# Design review: a minibinder against a bacterial YCII-related domain-containing protein

The binder covered one helical face of a bacterial YCII-related domain-containing protein, together with the loops on either side. This surface mixed small, aliphatic and aromatic side chains with a few charged ones, and its loops offered proline rings and exposed backbone.

Target sequence: MSNYAFAYYGEPKFESPEEGAKYHAKWKAWVGGLGDALVNPGTPLGKPKTVSSGGVSDDGGSNRLTGFSIVKADSMDAALDMAKGCPHLEHGTVDVAEVMEMGV

Starting binder sequence: SPLALFGLFYYYYSKGDLEEAKKVYKKIAEAPIEELEFVQFYAPAGPGVGEDKEEYRKRLEKAKKEFPDSPFFQRQLPFLERRLQ

This is the structural model for those sequences.
Amino acid sequence: MSNYAFAYYGEPKFESPEEGAKYHAKWKAWVGGLGDALVNPGTPLGKPKTVSSGGVSDDGGSNRLTGFSIVKADSMDAALDMAKGCPHLEHGTVDVAEVMEMGV
Amino acid sequence: SPLALFGLFYYYYSKGDLEEAKKVYKKIAEAPIEELEFVQFYAPAGPGVGEDKEEYRKRLEKAKKEFPDSPFFQRQLPFLERRLQ
């Protein structure tokens, strides 16, 4: 069993507060279904900036990092199955990567 | 209602109006909310994101009283307590 990082890309777009409330309800149900597997539920992030050797930039695109979570799962396939249910997929993508235990 | 506040939060967040989203987030932090929503919305706004440490402590103590038997909240509690450091 390992930890997996979920990185959420894409900005949700809602036409009304009612759509926002429905989205929240879907997130709550999904997170509840993860139960004990949810190590860190994460949080919505503000608008990111990118730092490179060339300086600091706004990427300008709609596919920005907007959140993260940490889950534990028996395998990458299990973590991917968890990610497939995420409401964020209505608005973007979820990158899934194993947190490698590198020692101290 | 708490549901309406979460709706407003996501609405402003989705429009990129982060200042209004933050104002709604503070109202959410003051409302009676369920344990999951506390961890997701209350806790991340703690001292590490510029909130007053004493206000965060008060909300955490309130949550401990509201969710004494929640396995989810109890699992998160060590991380929530660390933010007071």
């Amino acid at each position: 069993m390992s930890n997996y990082a979920f990185a959420y890309y894409g900005e949700p777009k809602f036409e009304s507060p009612e759509e926002g409330a429905k989205y929240h309800a879907k997130w709550k149900a999904w997170v509840g279904g993860l139960g004990d597997a949810l190590v860190n539920p994460g949080t919505p992030l503000g608008k990111p900036k990118t730092v490179s050797s060339g300086g600091v930039s706004d990427d300008g695109g709609s596919n920005r990092l907007t959140g993260f979570s940490i889950v534990k799962a028996d395998s990458m396939d299990a973590a991917l199955d968890m990610a497939k249910g995420c409401p964020h997929l209505e608005h973007g993508t979820v990158d899934v990567a194993e947190v490698m235990e590198m020692g101290v | 209602s708490p549901l309406a506040l979460f709706g407003l939060f996501y609405y402003y967040y989705s429009k990129g109006d982060l200042e209004e989203a933050k104002k709604v987030y503070k109202k959410i932090a003051e409302a009676p909310i369920e344990e999951l929503e506390f961890v997701q919305f209350y806790a991340p706004a703690g001292p590490g994101v510029g909130e007053d440490k004493e206000e965060y402590r008060k909300r955490l103590e309130k949550a401990k009283k509201e969710f004494p038997d929640s396995p989810f909240f109890q699992r998160q509690l060590p991380f929530l307590e660390r933010r007071l450091q």

All structures were computed, and every statement about binding is a prediction drawn from a modelled interface, with nothing measured. Each mutant carried one substitution in the binder and was compared with the reference, meaning the best design up to that point, initially the starting sequence.

## 1. Glu34Trp

Glu34Trp reduced predicted binding. Glu34, in a binder loop, had formed a salt bridge with target Lys28, and with tryptophan there the binder could not be placed reliably on the target. A bulky, neutral ring cannot replace that charge pairing, which probably accounted for the loss. Glu34 was retained.

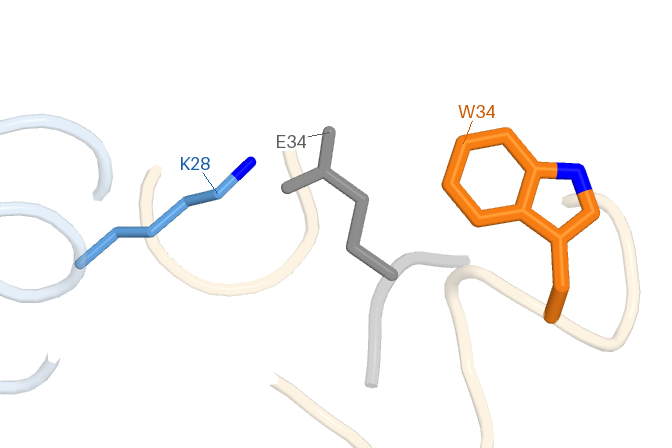
Glu34Trp near target Lys28, with the mutant laid onto the earlier design's pose, the old side chain in gray, the new one in orange and the target residue in blue. Here and below, any dashes link polar atoms that lie close in one sampled model; some don't hold up in repeat predictions, and the text doesn't count them.

## 2. Gly7Val

The Gly7Val mutant scored below the reference and was set aside. Gly7, in binder helix 1, had only grazed target Pro17, Gly20 and Ala21, yet valine left the complex without a well-defined arrangement. Glycine lets a helix lie very close to another surface, so its sparse contacts may have reflected a lack of room for a side chain.

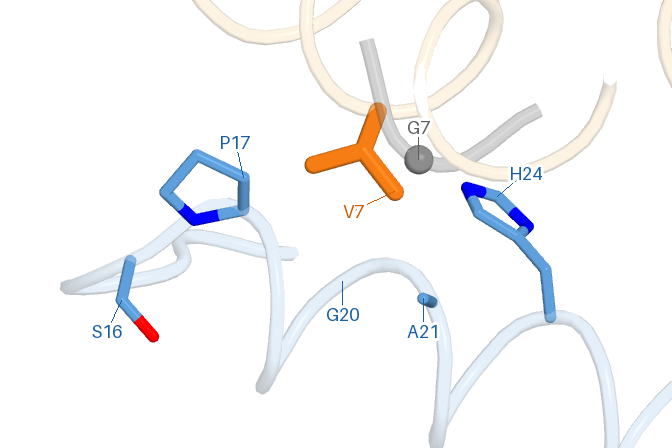
Gly7Val with target Ser16, Pro17, Gly20, Ala21 and His24.

## 3. Glu37Tyr

The calculation disfavored Glu37Tyr. From binder helix 3, Glu37 had rested against target His24 and Lys28, making a hydrogen bond to the histidine and a salt bridge with the lysine. Tyrosine gave no dependable model of the complex. Its ring was probably a poor fit in both size and charge, and the glutamate stayed.

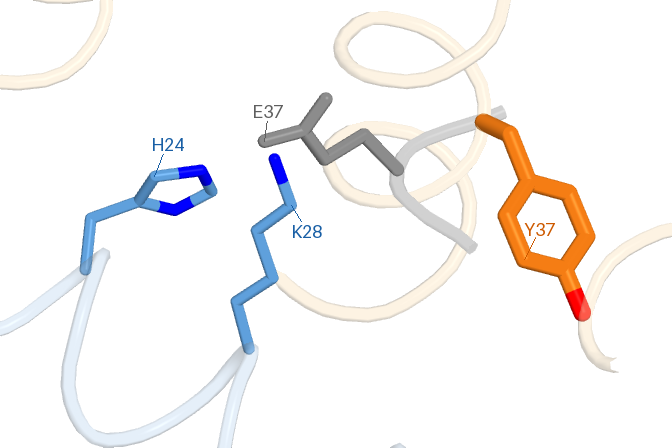
Glu37Tyr beside target His24 and Lys28.

## 4. Gln76Val

With Gln76Val, the modelled interaction got weaker. Gln76, in binder helix 5, had hydrogen-bonded to the backbone of target Leu38 and Val39 while lying against target Pro41. The mutant's position on the target was uncertain, plausibly because the short, nonpolar valine side chain could not make those bonds. The starting design remained the reference.

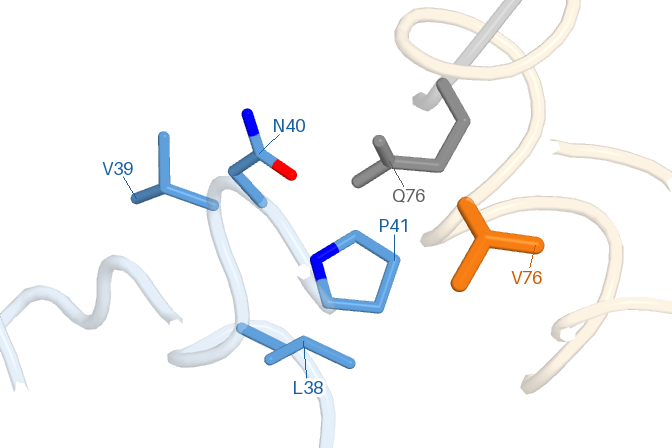
Gln76Val with target Leu38, Val39, Asn40 and Pro41.

## 5. Gly48Leu

Gly48Leu greatly improved predicted binding. Neither glycine nor leucine at this position in binder helix 3 made a consistent contact with the target. Elsewhere, binder Gln40 gained packing against target Val31 and binder Phe41 against target Lys28, while binder Gln76 lost its hydrogen bond to the backbone of target Val39.

Direct contacts at position 48 therefore did not explain the gain. Leucine favors a helix much more than glycine does, so it may have steadied helix 3 and the interface residues along it. Leu48 was carried forward in the new reference.

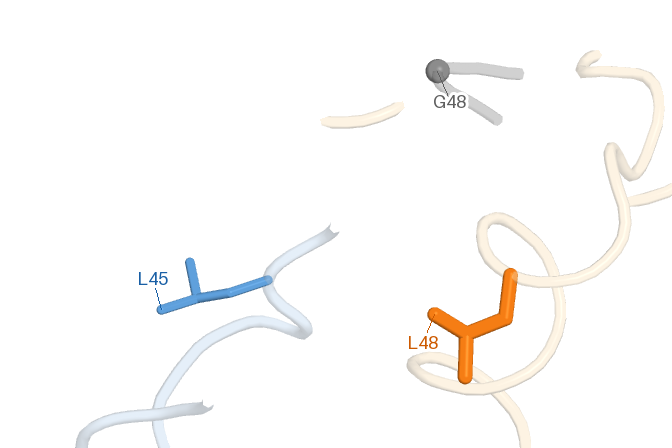
Gly48Leu near target Leu45, with the old binder laid onto the new pose.

## 6. Ser14Ala

Predicted binding was weaker with Ser14Ala. In the reference, Ser14 of binder helix 1 made only glancing contact with target Pro12, Lys13 and Phe14, and alanine brushed just Pro12 and Lys13. So small a difference explained little. The serine had hydrogen-bonded to the backbone of target Phe14 in the starting design, which hinted that a hydroxyl suited this loop. Ser14 was kept.

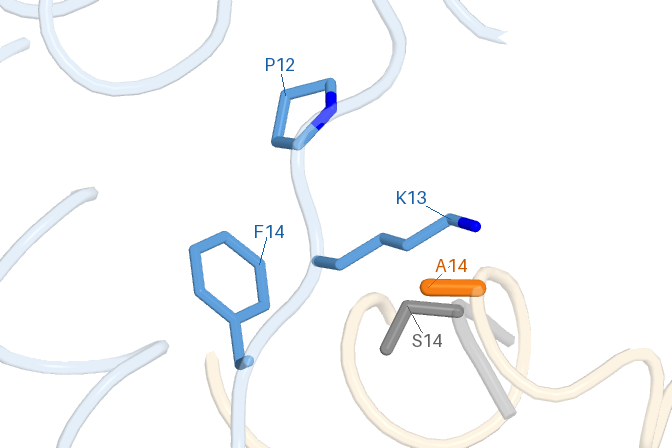
Ser14Ala alongside target Pro12, Lys13 and Phe14.

## 7. Gln40Leu

Gln40Leu left predicted binding essentially unchanged. Gln40, in binder helix 3, had hydrogen-bonded to target Trp27 and leaned on target Val31, and leucine kept only the Val31 contact. Binder Leu3 also lost its packing with target His24, as did binder Leu36 with target Val31. The more hydrophobic side chain may have offset these losses, but it brought no advantage, and the reference kept Gln40.

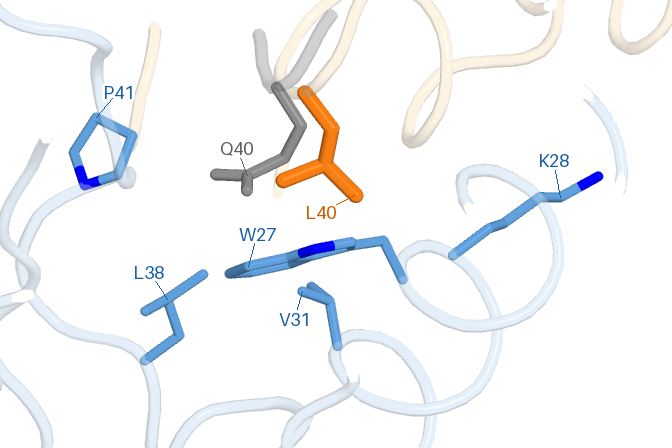
Gln40Leu among target Trp27, Lys28, Val31, Leu38 and Pro41.

## 8. Pro44Val

The binder substitution Pro44Val scored below the reference. Proline and valine at this helix 3 position both lay against the target's own Pro44. Binder Leu3 shifted from target His24 and Ala25 to Ala21, and binder Gln40 lost its hydrogen bond to target Trp27. Meanwhile, binder Phe6 gained contact with target His24, and binder Ser14 with target Phe14.

These mixed changes gave no clear cause, although proline may have set a local helix shape that suited the target. It stayed in the reference.

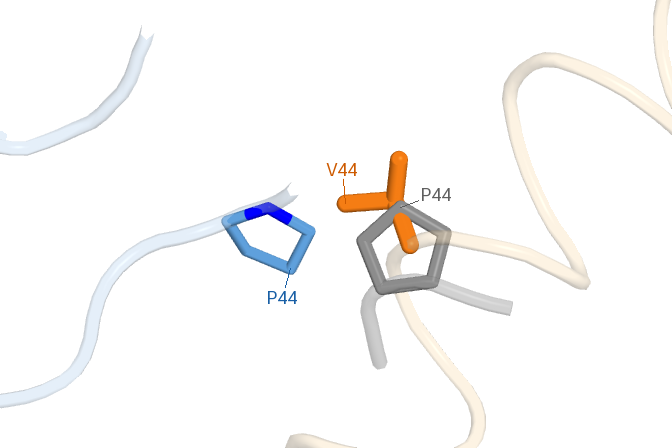
Binder Pro44Val next to target Pro44.

## 9. Gly7Ala

Gly7Ala sharply reduced predicted binding. Where the glycine in binder helix 1 had skimmed target Pro17, Gly20 and Ala21, alanine yielded no reliable bound arrangement. Together with the valine result, this suggested that even a methyl group obstructed the close approach to the target helix, although the penalty did not grow with side-chain size. Gly7 was retained.

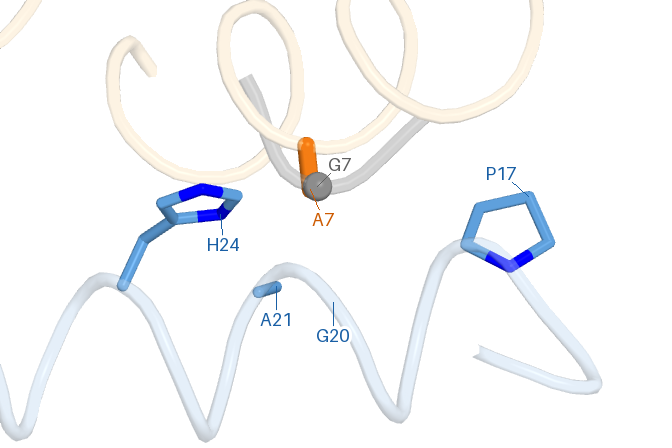
Gly7Ala with target Pro17, Gly20, Ala21 and His24.

## 10. Glu37Asp

With Glu37Asp, the modelled interaction got stronger. In the Leu48 reference, binder Glu37 had packed and formed a salt bridge with target Lys28, but lacked the hydrogen bond to target His24 seen at the start. Aspartate kept the lysine contacts and regained that bond. Target His24 also gained a hydrogen bond with binder Tyr10 and packing from binder Phe6. Binder Leu3 picked up target Ala21, while binder Gln40 lost its bond to target Trp27.

Aspartate carries the same charge on a side chain shorter by one methylene, which may have let helices 1 and 3 settle better around the histidine. The design with Asp37 and Leu48 became the reference.

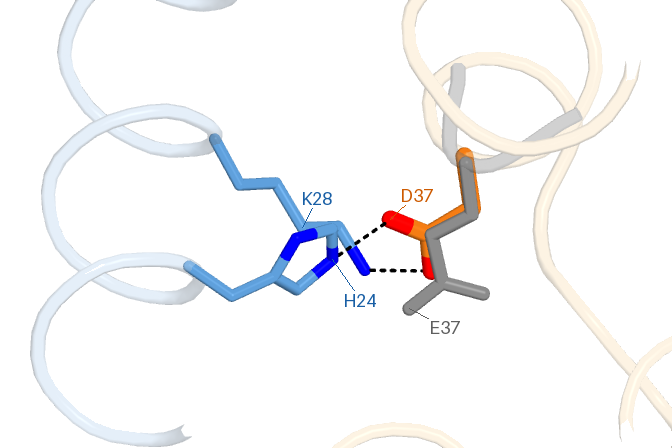
Glu37Asp with target His24 and Lys28.

## 11. Asp37Ala

Asp37Ala was strongly disfavored by the calculation. Alanine removed the carboxylate that had linked binder helix 3 to target His24 and Lys28, and the binder no longer had a convincing placement. The hydrogen bond and salt bridge appeared to anchor this part of the interface, and Asp37 stayed.

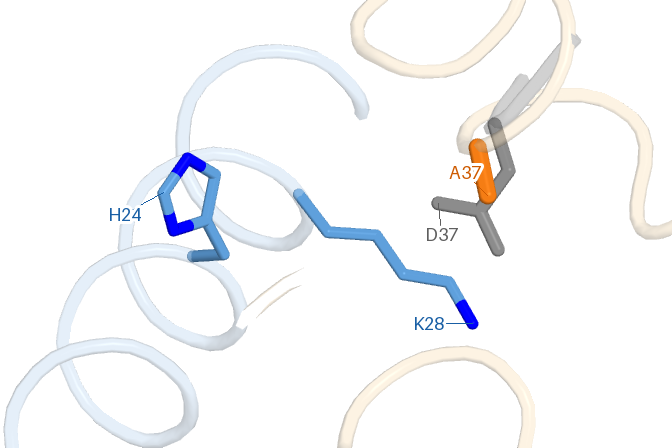
Asp37Ala near target His24 and Lys28.

## 12. Gln40Trp

Gln40Trp weakened predicted binding. In this reference, binder Gln40 sat against target Val31, Leu38 and Pro41 and hydrogen-bonded to the backbone of target Asn40 and Gly42. Tryptophan preserved the packing but not the bonds. Binder Leu36 and Phe41 lost contact with target Val31, and binder Val39 with target Pro41, although binder Ser14 gained a hydrogen bond to the backbone of target Phe14.

Since nonpolar leucine had been tolerated in the preceding reference, the lost hydrogen bonds may not have been the whole cause. The large ring probably also held its helix 3 neighbors away from the target. Gln40 was kept.

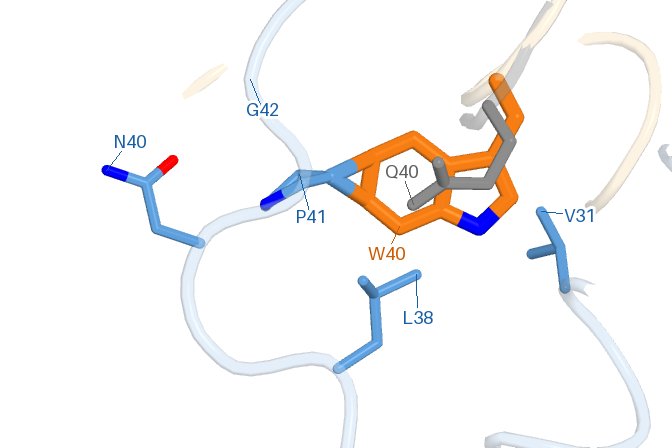
Gln40Trp among target Val31, Leu38, Asn40, Pro41 and Gly42.

## 13. Leu48Phe

Leu48Phe scored about level with the reference. Binder Leu48 by now touched target Pro44, and phenylalanine extended that contact to target Leu45 and Gly46, while binder Ser14 lost its packing with target Phe14. The wider coverage brought no net benefit, consistent with the idea that replacing glycine had mattered mainly for the helix itself. Leu48 remained in place.

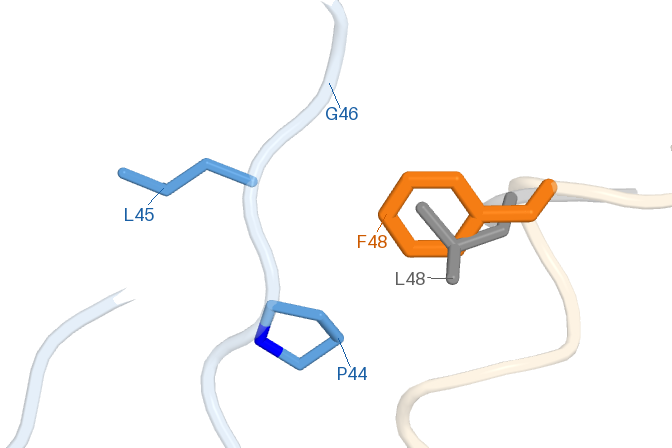
Leu48Phe beside target Pro44, Leu45 and Gly46.

## 14. Asp37Lys

Predicted binding was far weaker with Asp37Lys. The binder's aspartate had paired with target Lys28 and hydrogen-bonded to target His24, whereas lysine produced no trustworthy model of the complex. Reversing the charge probably turned attraction to Lys28 into repulsion. The substitution was not carried forward.

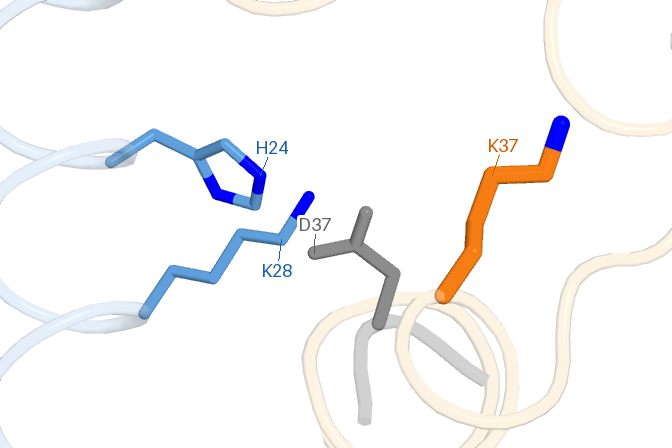
Asp37Lys with target His24 and Lys28.

## 15. Tyr11Phe

The Tyr11Phe mutant was disfavored by the calculation. From binder helix 1, both rings lay along target Phe14, Glu15, Ser16 and Pro17. The losses appeared in helix 3, where binder Val39 parted from target Pro41, and binder Gln40 lost its packing with target Leu38 and its hydrogen bond to the backbone of target Asn40. Removing the hydroxyl may have shifted the binder's seating, but the local contacts did not show how. Tyr11 stayed.

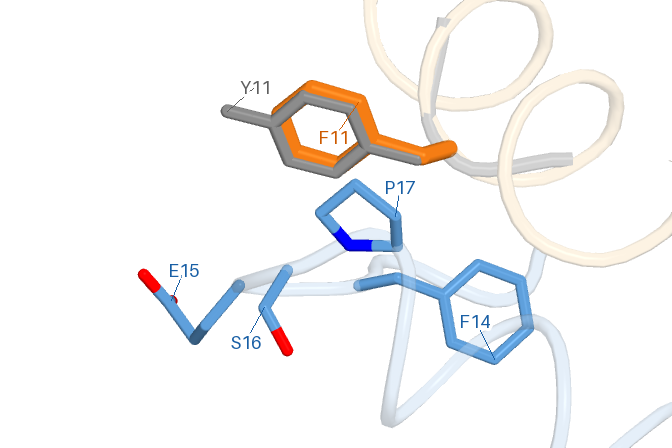
Tyr11Phe alongside target Phe14, Glu15, Ser16 and Pro17.

## 16. Asp37Thr

Asp37Thr scored far below the reference. Threonine still touched target Lys28, but made neither the salt bridge nor the hydrogen bond to target His24. Binder Leu3 moved from target Ala21 and His24 to Lys28, and binder Phe6 lost contact with target His24. A small polar side chain thus seemed insufficient without the negative charge, and Asp37 was retained.

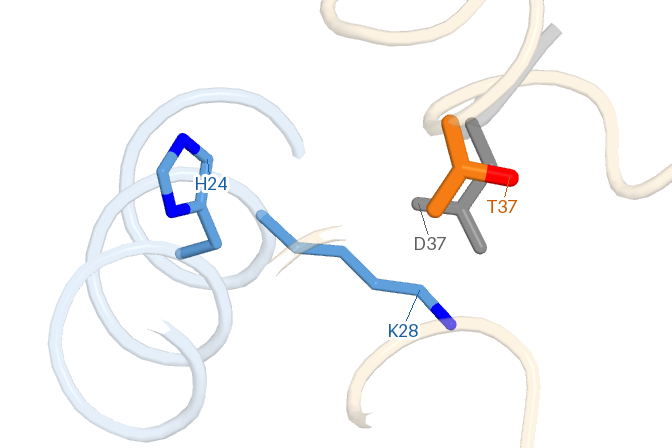
Asp37Thr next to target His24 and Lys28.

## The resulting design and the target's preferences

The best design overall was Glu37Asp + Gly48Leu. Its predicted binding was far stronger than that of the starting design, and its interface was modelled with confidence.

Final binder sequence: SPLALFGLFYYYYSKGDLEEAKKVYKKIAEAPIEELDFVQFYAPAGPLVGEDKEEYRKRLEKAKKEFPDSPFFQRQLPFLERRLQ

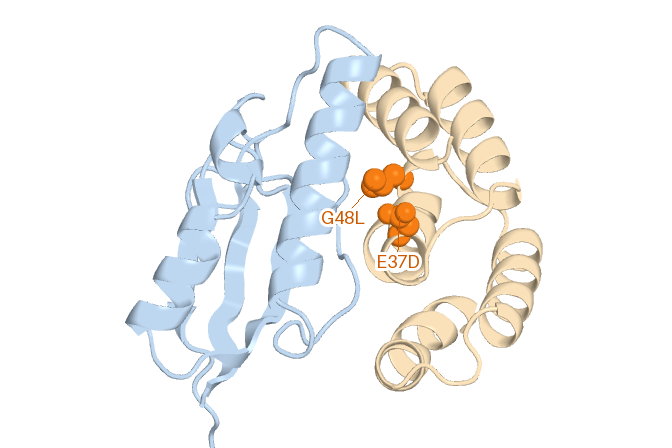
The whole final complex, with the target in pale blue, the binder in pale orange and the side chains that differ from the start as orange spheres.

The predictions favored a binder that met target His24 and Lys28 with negative charge. Aspartate at binder position 37 engaged both and scored above glutamate, while Glu34 added its own salt bridge to the lysine. Along binder helix 1, they favored glycine at position 7, where room appeared scarce, and the hydroxyl-bearing Tyr11 and Ser14 against the neighboring target loop.

On the other side of the site, the calculation preferred binder Gln76, whose amide reached the target backbone, and proline at binder position 44, each over valine. Binder position 40 accepted a medium-sized glutamine or leucine. Position 48 did about equally well with leucine or phenylalanine, probably through support of the helix. Binder Leu3, Phe6, Tyr10 and Phe41 surrounded target His24, and binder Val39, Phe79 and Leu80 covered target Pro41, although none of these was tested by substitution.

The changes to avoid most, according to the predictions, were removing or reversing the charge at binder position 37, adding a side chain at position 7 and returning to glycine at position 48. Tryptophan at position 34 or 40 was also disfavored.